Q: What is the target, and where does the binder sit?

A: It is holo-[acyl-carrier-protein] synthase from Lactobacillales, which attaches phosphopantetheine to acyl carrier protein. The site spans helices and loops bearing aromatic and charged side chains. All structures and outcomes here are computed predictions, not measurements.

Q: The target sequence is: MIYGTGIDITDLARVQQVVSDYPAFLTRVLTPGELSDYQRLSGQRAVEFLAGRWSVKESYGKALGTGIGKAFGFQDLEVRDNAVGRPEVRRQPFRGIAHVSISHTATVVMTQVILERGQ

The starting minibinder, 94 residues long, is: KEKAVKTLYDLFSKVIKENPELDIKEMRKLLMDEFDKLVEKIKEEGDKTEEGIEIVGMSNSDAQIAIDLTWDVLRNGIDLTPEETIEKLVRMLR

Here is the predicted structure of the unmutated complex.
Amino acid sequence: MIYGTGIDITDLARVQQVVSDYPAFLTRVLTPGELSDYQRLSGQRAVEFLAGRWSVKESYGKALGTGIGKAFGFQDLEVRDNAVGRPEVRRQPFRGIAHVSISHTATVVMTQVILERGQ
Amino acid sequence: KEKAVKTLYDLFSKVIKENPELDIKEMRKLLMDEFDKLVEKIKEEGDKTEEGIEIVGMSNSDAQIAIDLTWDVLRNGIDLTPEETIEKLVRMLR
């Protein structure tokens, strides 16, 4: 049974501006594991990674029905790539299955989260 | 835009100062609730000013950036004036 769905579209330039003007926010968004993954990247790839993880957390909050920043915070979800580069949920508050998809252009990231719960 | 950001900054700074016992996690929850109330009030009153439209159009991420920077300035040692804080938010919240 689908519990909820959420999508988010985020401009990469916007994410770059936040990193430049408020770099401390980076550790507010990324879990320690995600930060480790981010730190292995540079340039455009790093911006895309951060934007993707940020955006997927927005999508997750929408799918959960709470939005981010209230009952569900940035640190409550951890998403890391598996060996074939597919994002996987490693830790989450939802007691069920979370499906995550992340796509981007040169300027925009789009993410989707679908939450499924058993009967 | 600057007026909308100033409105958020003034609201968030007031609530932060009035609740010295709350930590950042509790404060984020409270301030997100206050942001939602402001948005609903603007919608109910039919405020069609640029300021009202800009506030209603802000995402949860926009609000969260404003909350966390205001918190860091007031409680966590970032040395910015109110004017500098608003200027940074204007750049980041677009």

Is p.Asp68Thr + p.Lys88His favourable or unfavourable for binding?

A: Unfavourable, by prediction, so the start remains the incumbent, the best design so far. Binder Asp68, in helix 4, lies against target Tyr22 and Phe25 and pairs with target Arg28. Binder Lys88, in helix 5, hydrogen-bonds to the target's Asp21 backbone. The variant has no reliable pose; losing either polar link could be responsible.

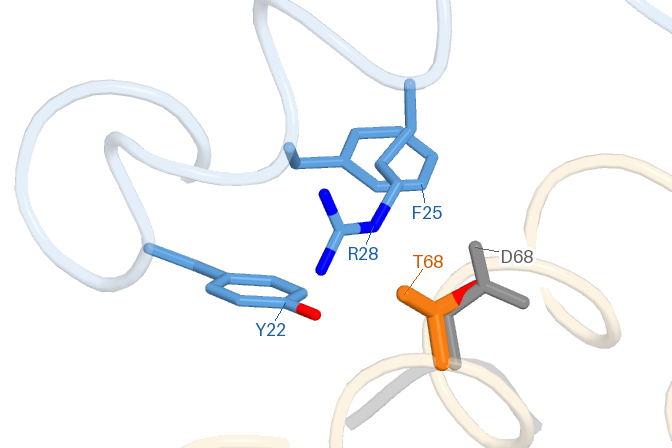
The p.Asp68Thr substitution, old side chain gray and new orange, with target Tyr22, Phe25 and Arg28 in blue. Throughout, dashed lines are the polar contacts of just the one model drawn; the text follows the consensus of the predictions, so the two can differ.

Q: Does p.Arg28Tyr give tighter, looser or the same binding?

A: Looser, as modelled. Binder Arg28, in helix 2, sits near the target's own Arg28. Tyrosine removes that like-charge pairing but only grazes the target, and binder Lys88 loses its hydrogen bond to target Asp21. Relieving the repulsion is apparently not enough.

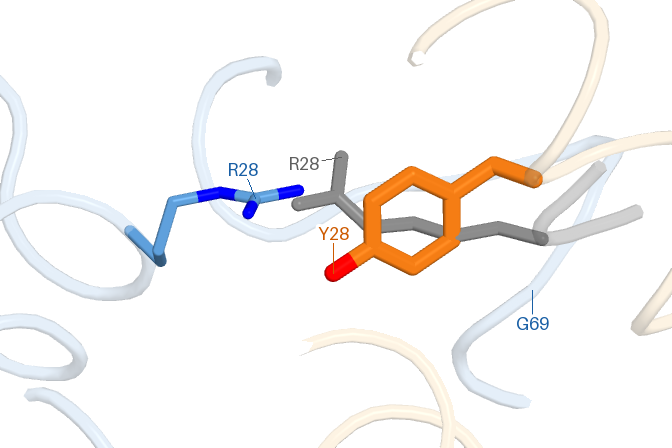
The p.Arg28Tyr substitution with target Arg28 and Gly69.

Q: What verdict would you give p.Arg28Ser + p.Ile65Ala?

A: Very unfavourable; predicted binding drops sharply, and no dependable pose emerges. Binder Ile65, in helix 4, rests on target Phe25 and Trp54. Alanine probably leaves a gap against those rings, though its effect cannot be separated from the serine's.

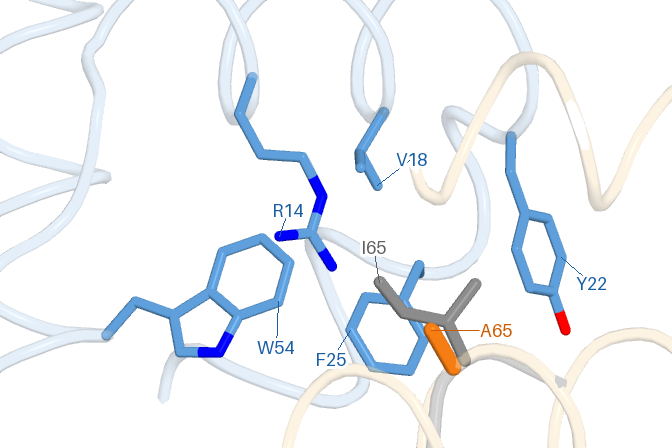
The p.Ile65Ala substitution, laid onto the earlier pose, with target Val18, Phe25 and Trp54.

Q: Is p.Asp33Trp + p.Asp62Glu a gain or a loss?

A: Seemingly neither; the prediction is a wash, and the incumbent stays. In helix 2, binder Trp33 replaces a salt bridge to target Lys70 with packing. In helix 4, binder Glu62 hardly meets target Arg14, which Asp62 pairs with, and binder Met92 loses its backbone hydrogen bond to that arginine. The new packing may offset these losses.

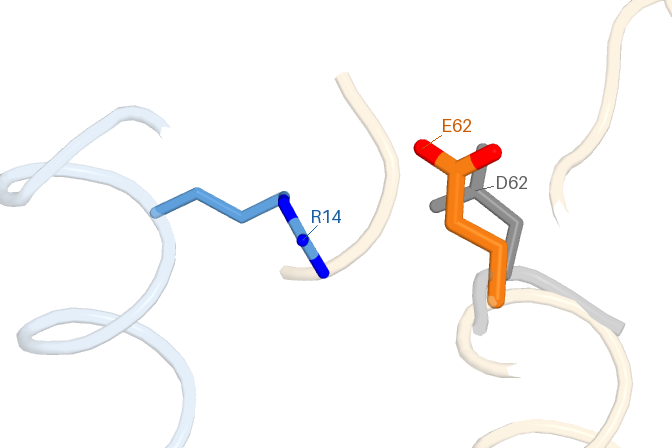
The p.Asp62Glu substitution with target Arg14.

Q: Is p.Asp62Arg + p.Arg91Gln favourable or unfavourable?

A: Strongly unfavourable in the prediction, with no trustworthy pose. The incumbent has salt bridges from binder Asp62 to target Arg14 and from binder Arg91, in helix 5, to target Asp21. Reversing one charge and neutralising the other plausibly spoils both attractions and adds repulsion.

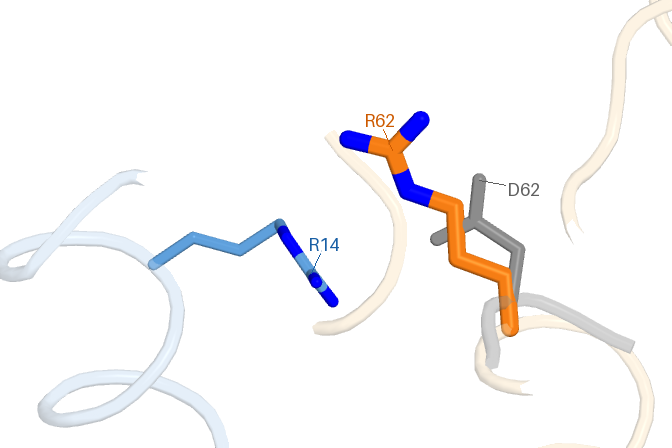
The p.Asp62Arg substitution with target Arg14.

Q: Tighter, looser or the same for p.Gln64Met + p.Met92Lys?

A: Much looser, as computed, and the binder cannot be placed with confidence. Its Gln64, in helix 4, lies against target Phe25 and Phe74, while its Met92, in helix 5, covers target Val18, Asp21 and Tyr22. A lysine charge may suit that partly greasy patch poorly, but either substitution could be to blame.

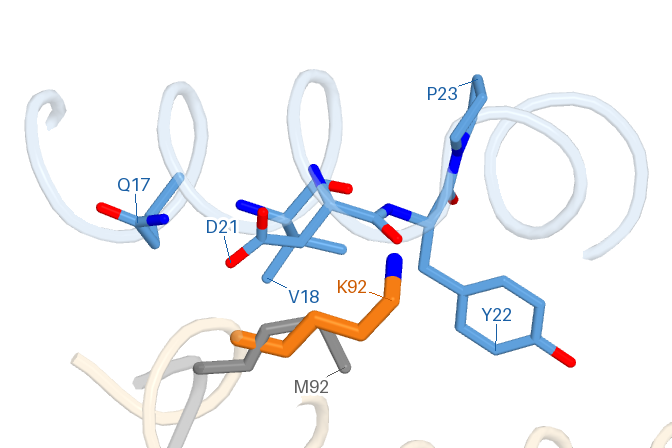
The p.Met92Lys substitution, laid onto the earlier pose, with target Val18, Asp21 and Tyr22.

Q: What is your verdict on p.Lys29Asn?

A: Favourable; predicted binding goes up, and this becomes the incumbent. Binder Lys29, in helix 2, only brushes target Lys70, whereas asparagine settles against it, perhaps because it is uncharged. Binder Arg28 and Gln64 gain contacts with target Arg28, while others disappear, including binder Asp36's salt bridge to target Lys70, so the cause may not be local.

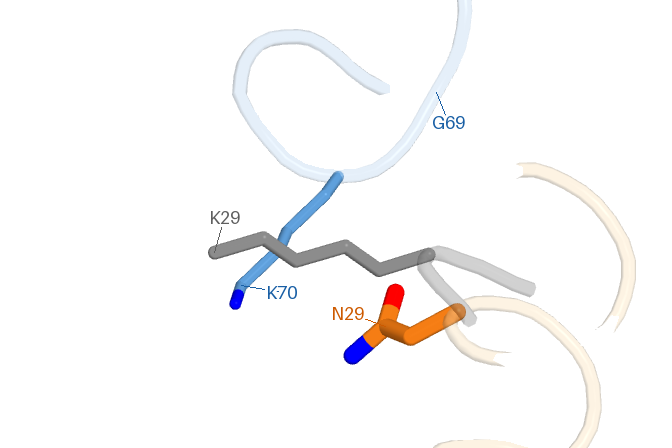
The p.Lys29Asn substitution with target Gly69 and Lys70.

Q: Is p.Asn60Tyr a gain or a loss on that background?

A: Seemingly a loss in predicted binding. Binder Asn60, in helix 4, hydrogen-bonds to the target's Ile68 backbone. Tyrosine lies against target Gly67 and Ile68 but gives up that bond, which may outweigh the packing. Binder Asp72 gains contacts, but binder Asn29 leaves target Lys70, and binder Ser61 loses its hydrogen bond to target Trp54.

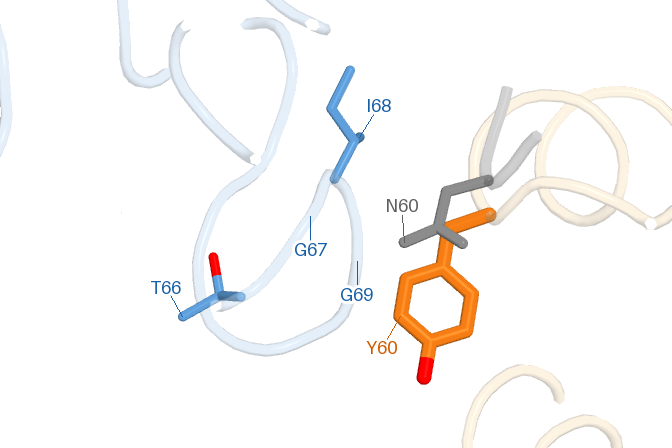
The p.Asn60Tyr substitution with target Gly67, Ile68 and Gly69.

Q: Would p.Gln64Asn + p.Asp68Phe be favourable or unfavourable?

A: Favourable, as modelled, and both carry forward. Binder Asn64 gives up glutamine's contacts with target Phe25 and Arg28, keeps target Phe74, and hydrogen-bonds to the target's Ile68 backbone. Binder Phe68 sacrifices a salt bridge but spreads across target Tyr22, Phe25, Arg28 and Phe74. A ring plausibly suits this aromatic patch, although neither substitution is tested alone. Binder Arg28 also exchanges its like-charge neighbour for a bond to the target's Gly69 backbone.

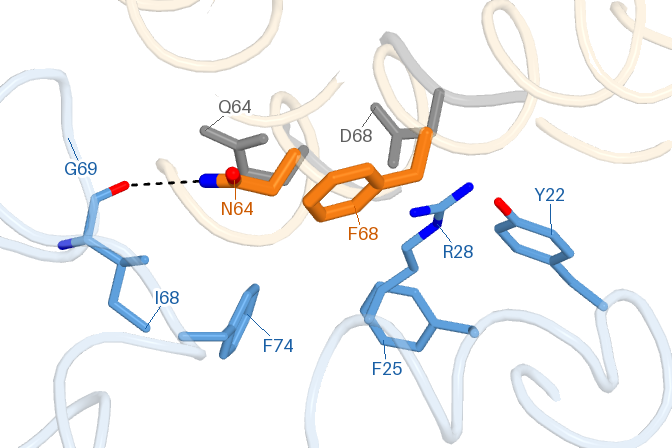
The p.Gln64Asn + p.Asp68Phe substitutions with target Tyr22, Phe25, Arg28, Ile68 and Phe74.

Q: Does p.Asn29Lys + p.Asn60Tyr make binding tighter, looser or the same?

A: Tighter, by prediction, giving a new incumbent. Binder position 29 reverts to lysine and scarcely meets target Lys70 either way. Binder Tyr60 covers target Gly67, Ile68 and Gly69, though binder Ser61 again loses its bond to target Trp54. This time the outgoing Asn60 only leans on target Ile68, whose backbone bonds to binder Asn64. That may make tyrosine less costly than before, but the reversion could also contribute.

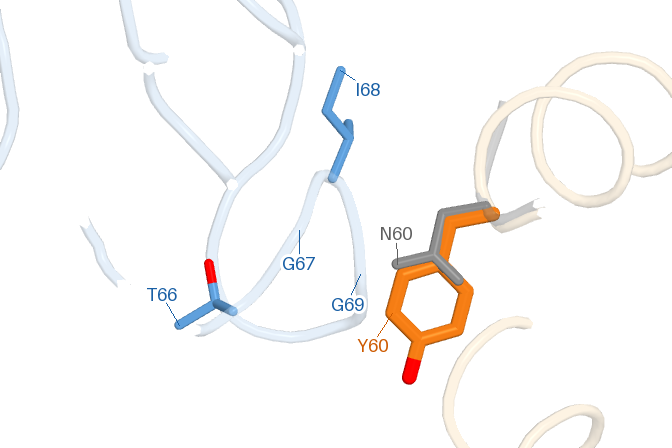
The p.Asn60Tyr substitution with target Thr66, Gly67, Ile68 and Gly69.

Q: What verdict does p.Leu69Phe get?

A: Neutral; predicted binding is flat, so leucine stays. At this helix 4 position, either residue touches target Tyr22 and makes a backbone hydrogen bond to it. The ring finds no new partner, and binder Ile78 loses contact with that tyrosine.

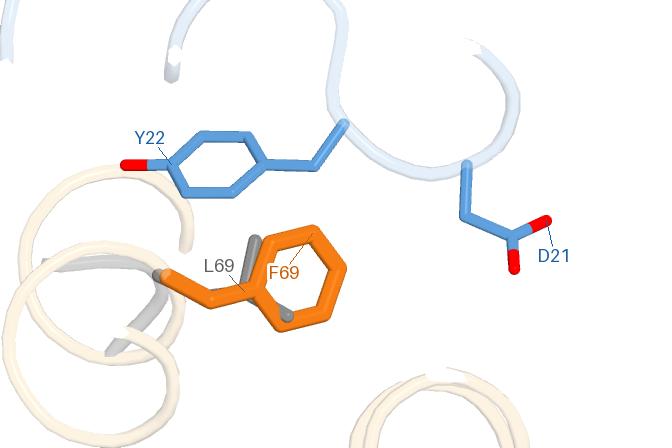
The p.Leu69Phe substitution with target Asp21 and Tyr22.

Q: Do you see p.Phe68Tyr + p.Asp72Gly as a gain or a loss?

A: A large predicted loss, leaving no credible pose. Binder Asp72, in helix 4, hydrogen-bonds to target Tyr22 and pairs with target Arg28. Glycine removes that side chain and tends to weaken helices, while tyrosine adds a hydroxyl where binder Phe68 meets the aromatic patch. Either could hurt.

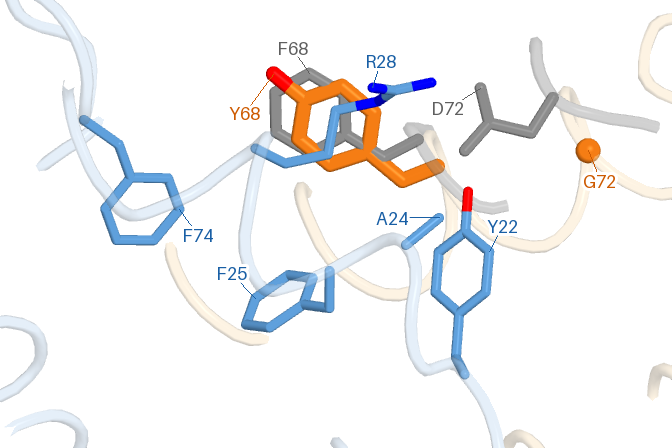
The p.Phe68Tyr + p.Asp72Gly substitutions with target Tyr22, Phe25, Arg28 and Phe74.

Q: Is p.Leu69Phe + p.Asn76Gly favourable or unfavourable?

A: Neither; it looks neutral in the prediction and is not kept. Binder Phe69 preserves leucine's contacts with target Tyr22. Binder Asn76, in a loop, only skims target Arg28, so glycine presumably forfeits little by losing touch.

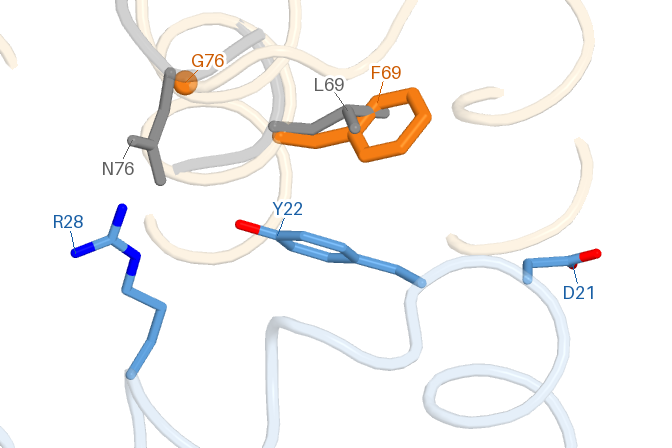
The p.Leu69Phe + p.Asn76Gly substitutions with target Asp21, Tyr22 and Arg28.

Q: Tighter, looser or the same with p.Lys29Arg + p.Ile78Val?

A: About the same, as computed, so the incumbent holds. Binder Arg29 makes fuller contact with target Lys70 than lysine does, while the shorter Val78, in a binder loop, loses isoleucine's hold on target Tyr22. The effects may cancel, or both may be small.

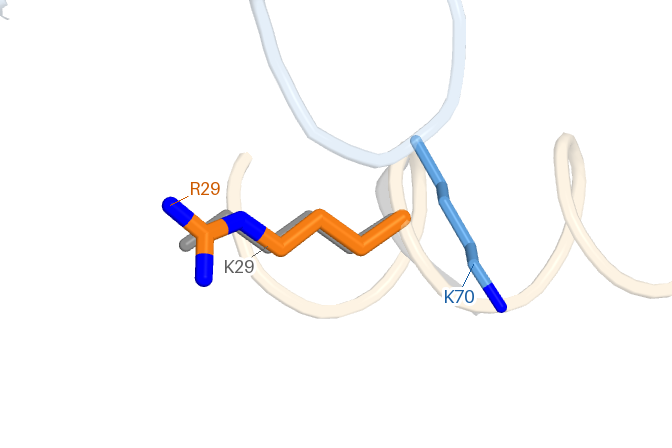
The p.Lys29Arg substitution with target Lys70.

Q: How would you judge p.Arg28Gln + p.Asn64Gln?

A: Very unfavourable; expected binding falls steeply. Binder Arg28 hydrogen-bonds to the target backbone at Gly69 and Lys70, and binder Asn64 does so at Ile68. Neither glutamine keeps these bonds, although binder Gln64 touches target Gly69 and Phe74. Contacts regained by binder Asp36 and Ser61 do not compensate, suggesting that the grip on this loop's backbone matters.

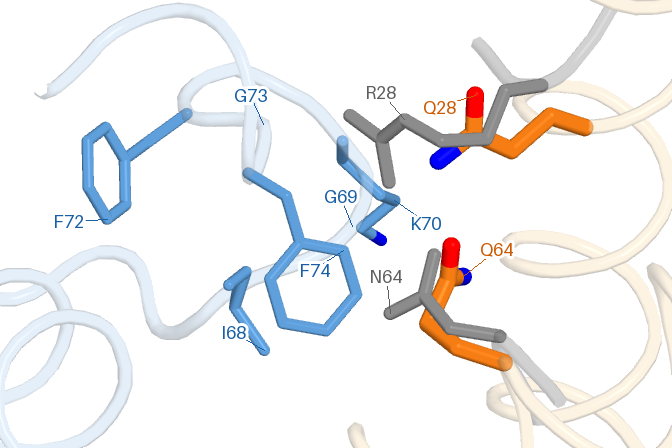
The p.Arg28Gln + p.Asn64Gln substitutions with target Ile68, Gly69, Lys70 and Phe74.

Q: Is p.Glu45Lys + p.Leu69Phe a gain or a loss?

A: Seemingly a wash in predicted binding, and neither is adopted. Binder position 45, in helix 2, has no lasting target contact with either charge. Binder Phe69 again matches leucine at target Tyr22, while binder Ile78 loses its contact there.

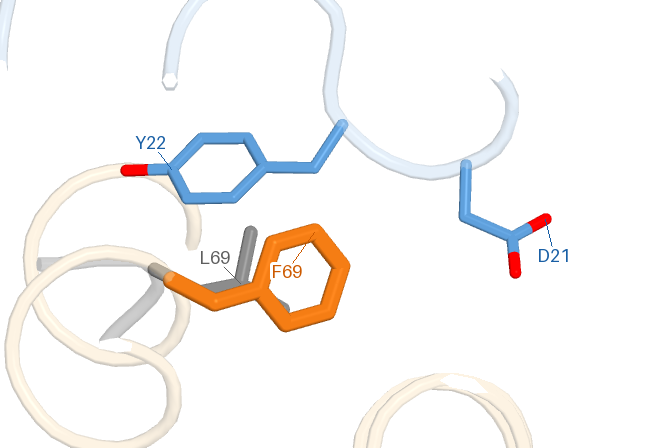
The p.Leu69Phe substitution with target Asp21 and Tyr22.

Q: Is p.Met32Gln favourable or unfavourable?

A: Strongly unfavourable, as modelled. Binder Met32, in helix 2, nestles against target Gly69 and Lys70. Glutamine hardly engages either, and binder Tyr60 loses contact with target Gly67. The two side chains are similar in size, so methionine's nonpolar character is probably what this spot needs.

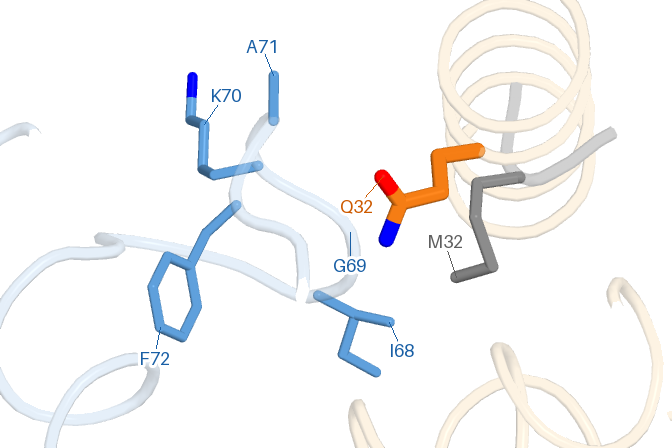
The p.Met32Gln substitution with target Ile68, Gly69 and Lys70.

Q: Which design is best overall?

A: The one carrying p.Asn60Tyr + p.Gln64Asn + p.Asp68Phe, with position 29 back to lysine. It is predicted to bind far better than the start, with a confidently modelled interface.

Its sequence is: KEKAVKTLYDLFSKVIKENPELDIKEMRKLLMDEFDKLVEKIKEEGDKTEEGIEIVGMSYSDANIAIFLTWDVLRNGIDLTPEETIEKLVRMLR

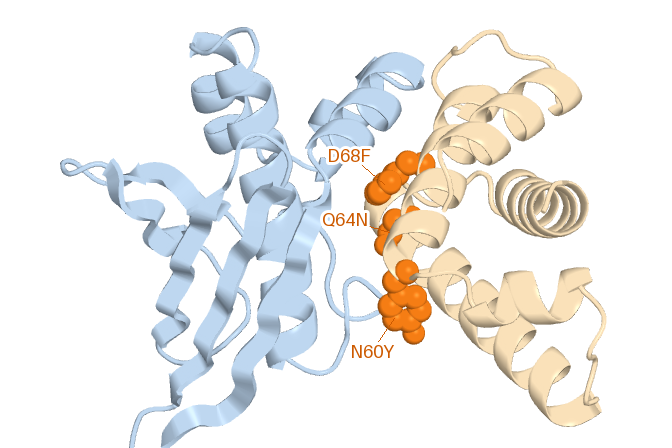
The whole final complex, target pale blue and binder pale orange, with side chains that differ from the start as orange spheres.

Q: What does this target want from a binder?

A: The predictions favour nonpolar cover for its aromatic patch: binder Ile65 against target Val18, Phe25 and Trp54, binder Phe68 across target Tyr22, Phe25 and Phe74, and binder Met92 beside target Val18. Along the target's Gly67 to Lys70 loop, they favour hydrogen bonds to the backbone from binder Arg28 and Asn64, with packing from binder Met32 and Tyr60. That tyrosine appears in an improvement only once Asn64 and Phe68 are present.

Around these, the favoured design matches charges: binder Asp62, Asp72 and Arg91 meet target Arg14, Arg28 and Asp21, respectively. Binder positions 45, 69, 76 and 78 tolerate the substitutions tried, without predicted benefit.

The clearest things to avoid in the binder are glutamine at 32 and tyrosine at 28, each unfavourable alone. With less certainty, because the substitutions come in pairs, the predictions also argue against shrinking Ile65, putting a positive charge at 62 or 92, stripping the side chain from 72, or giving up the hydrogen bonds to the target's loop.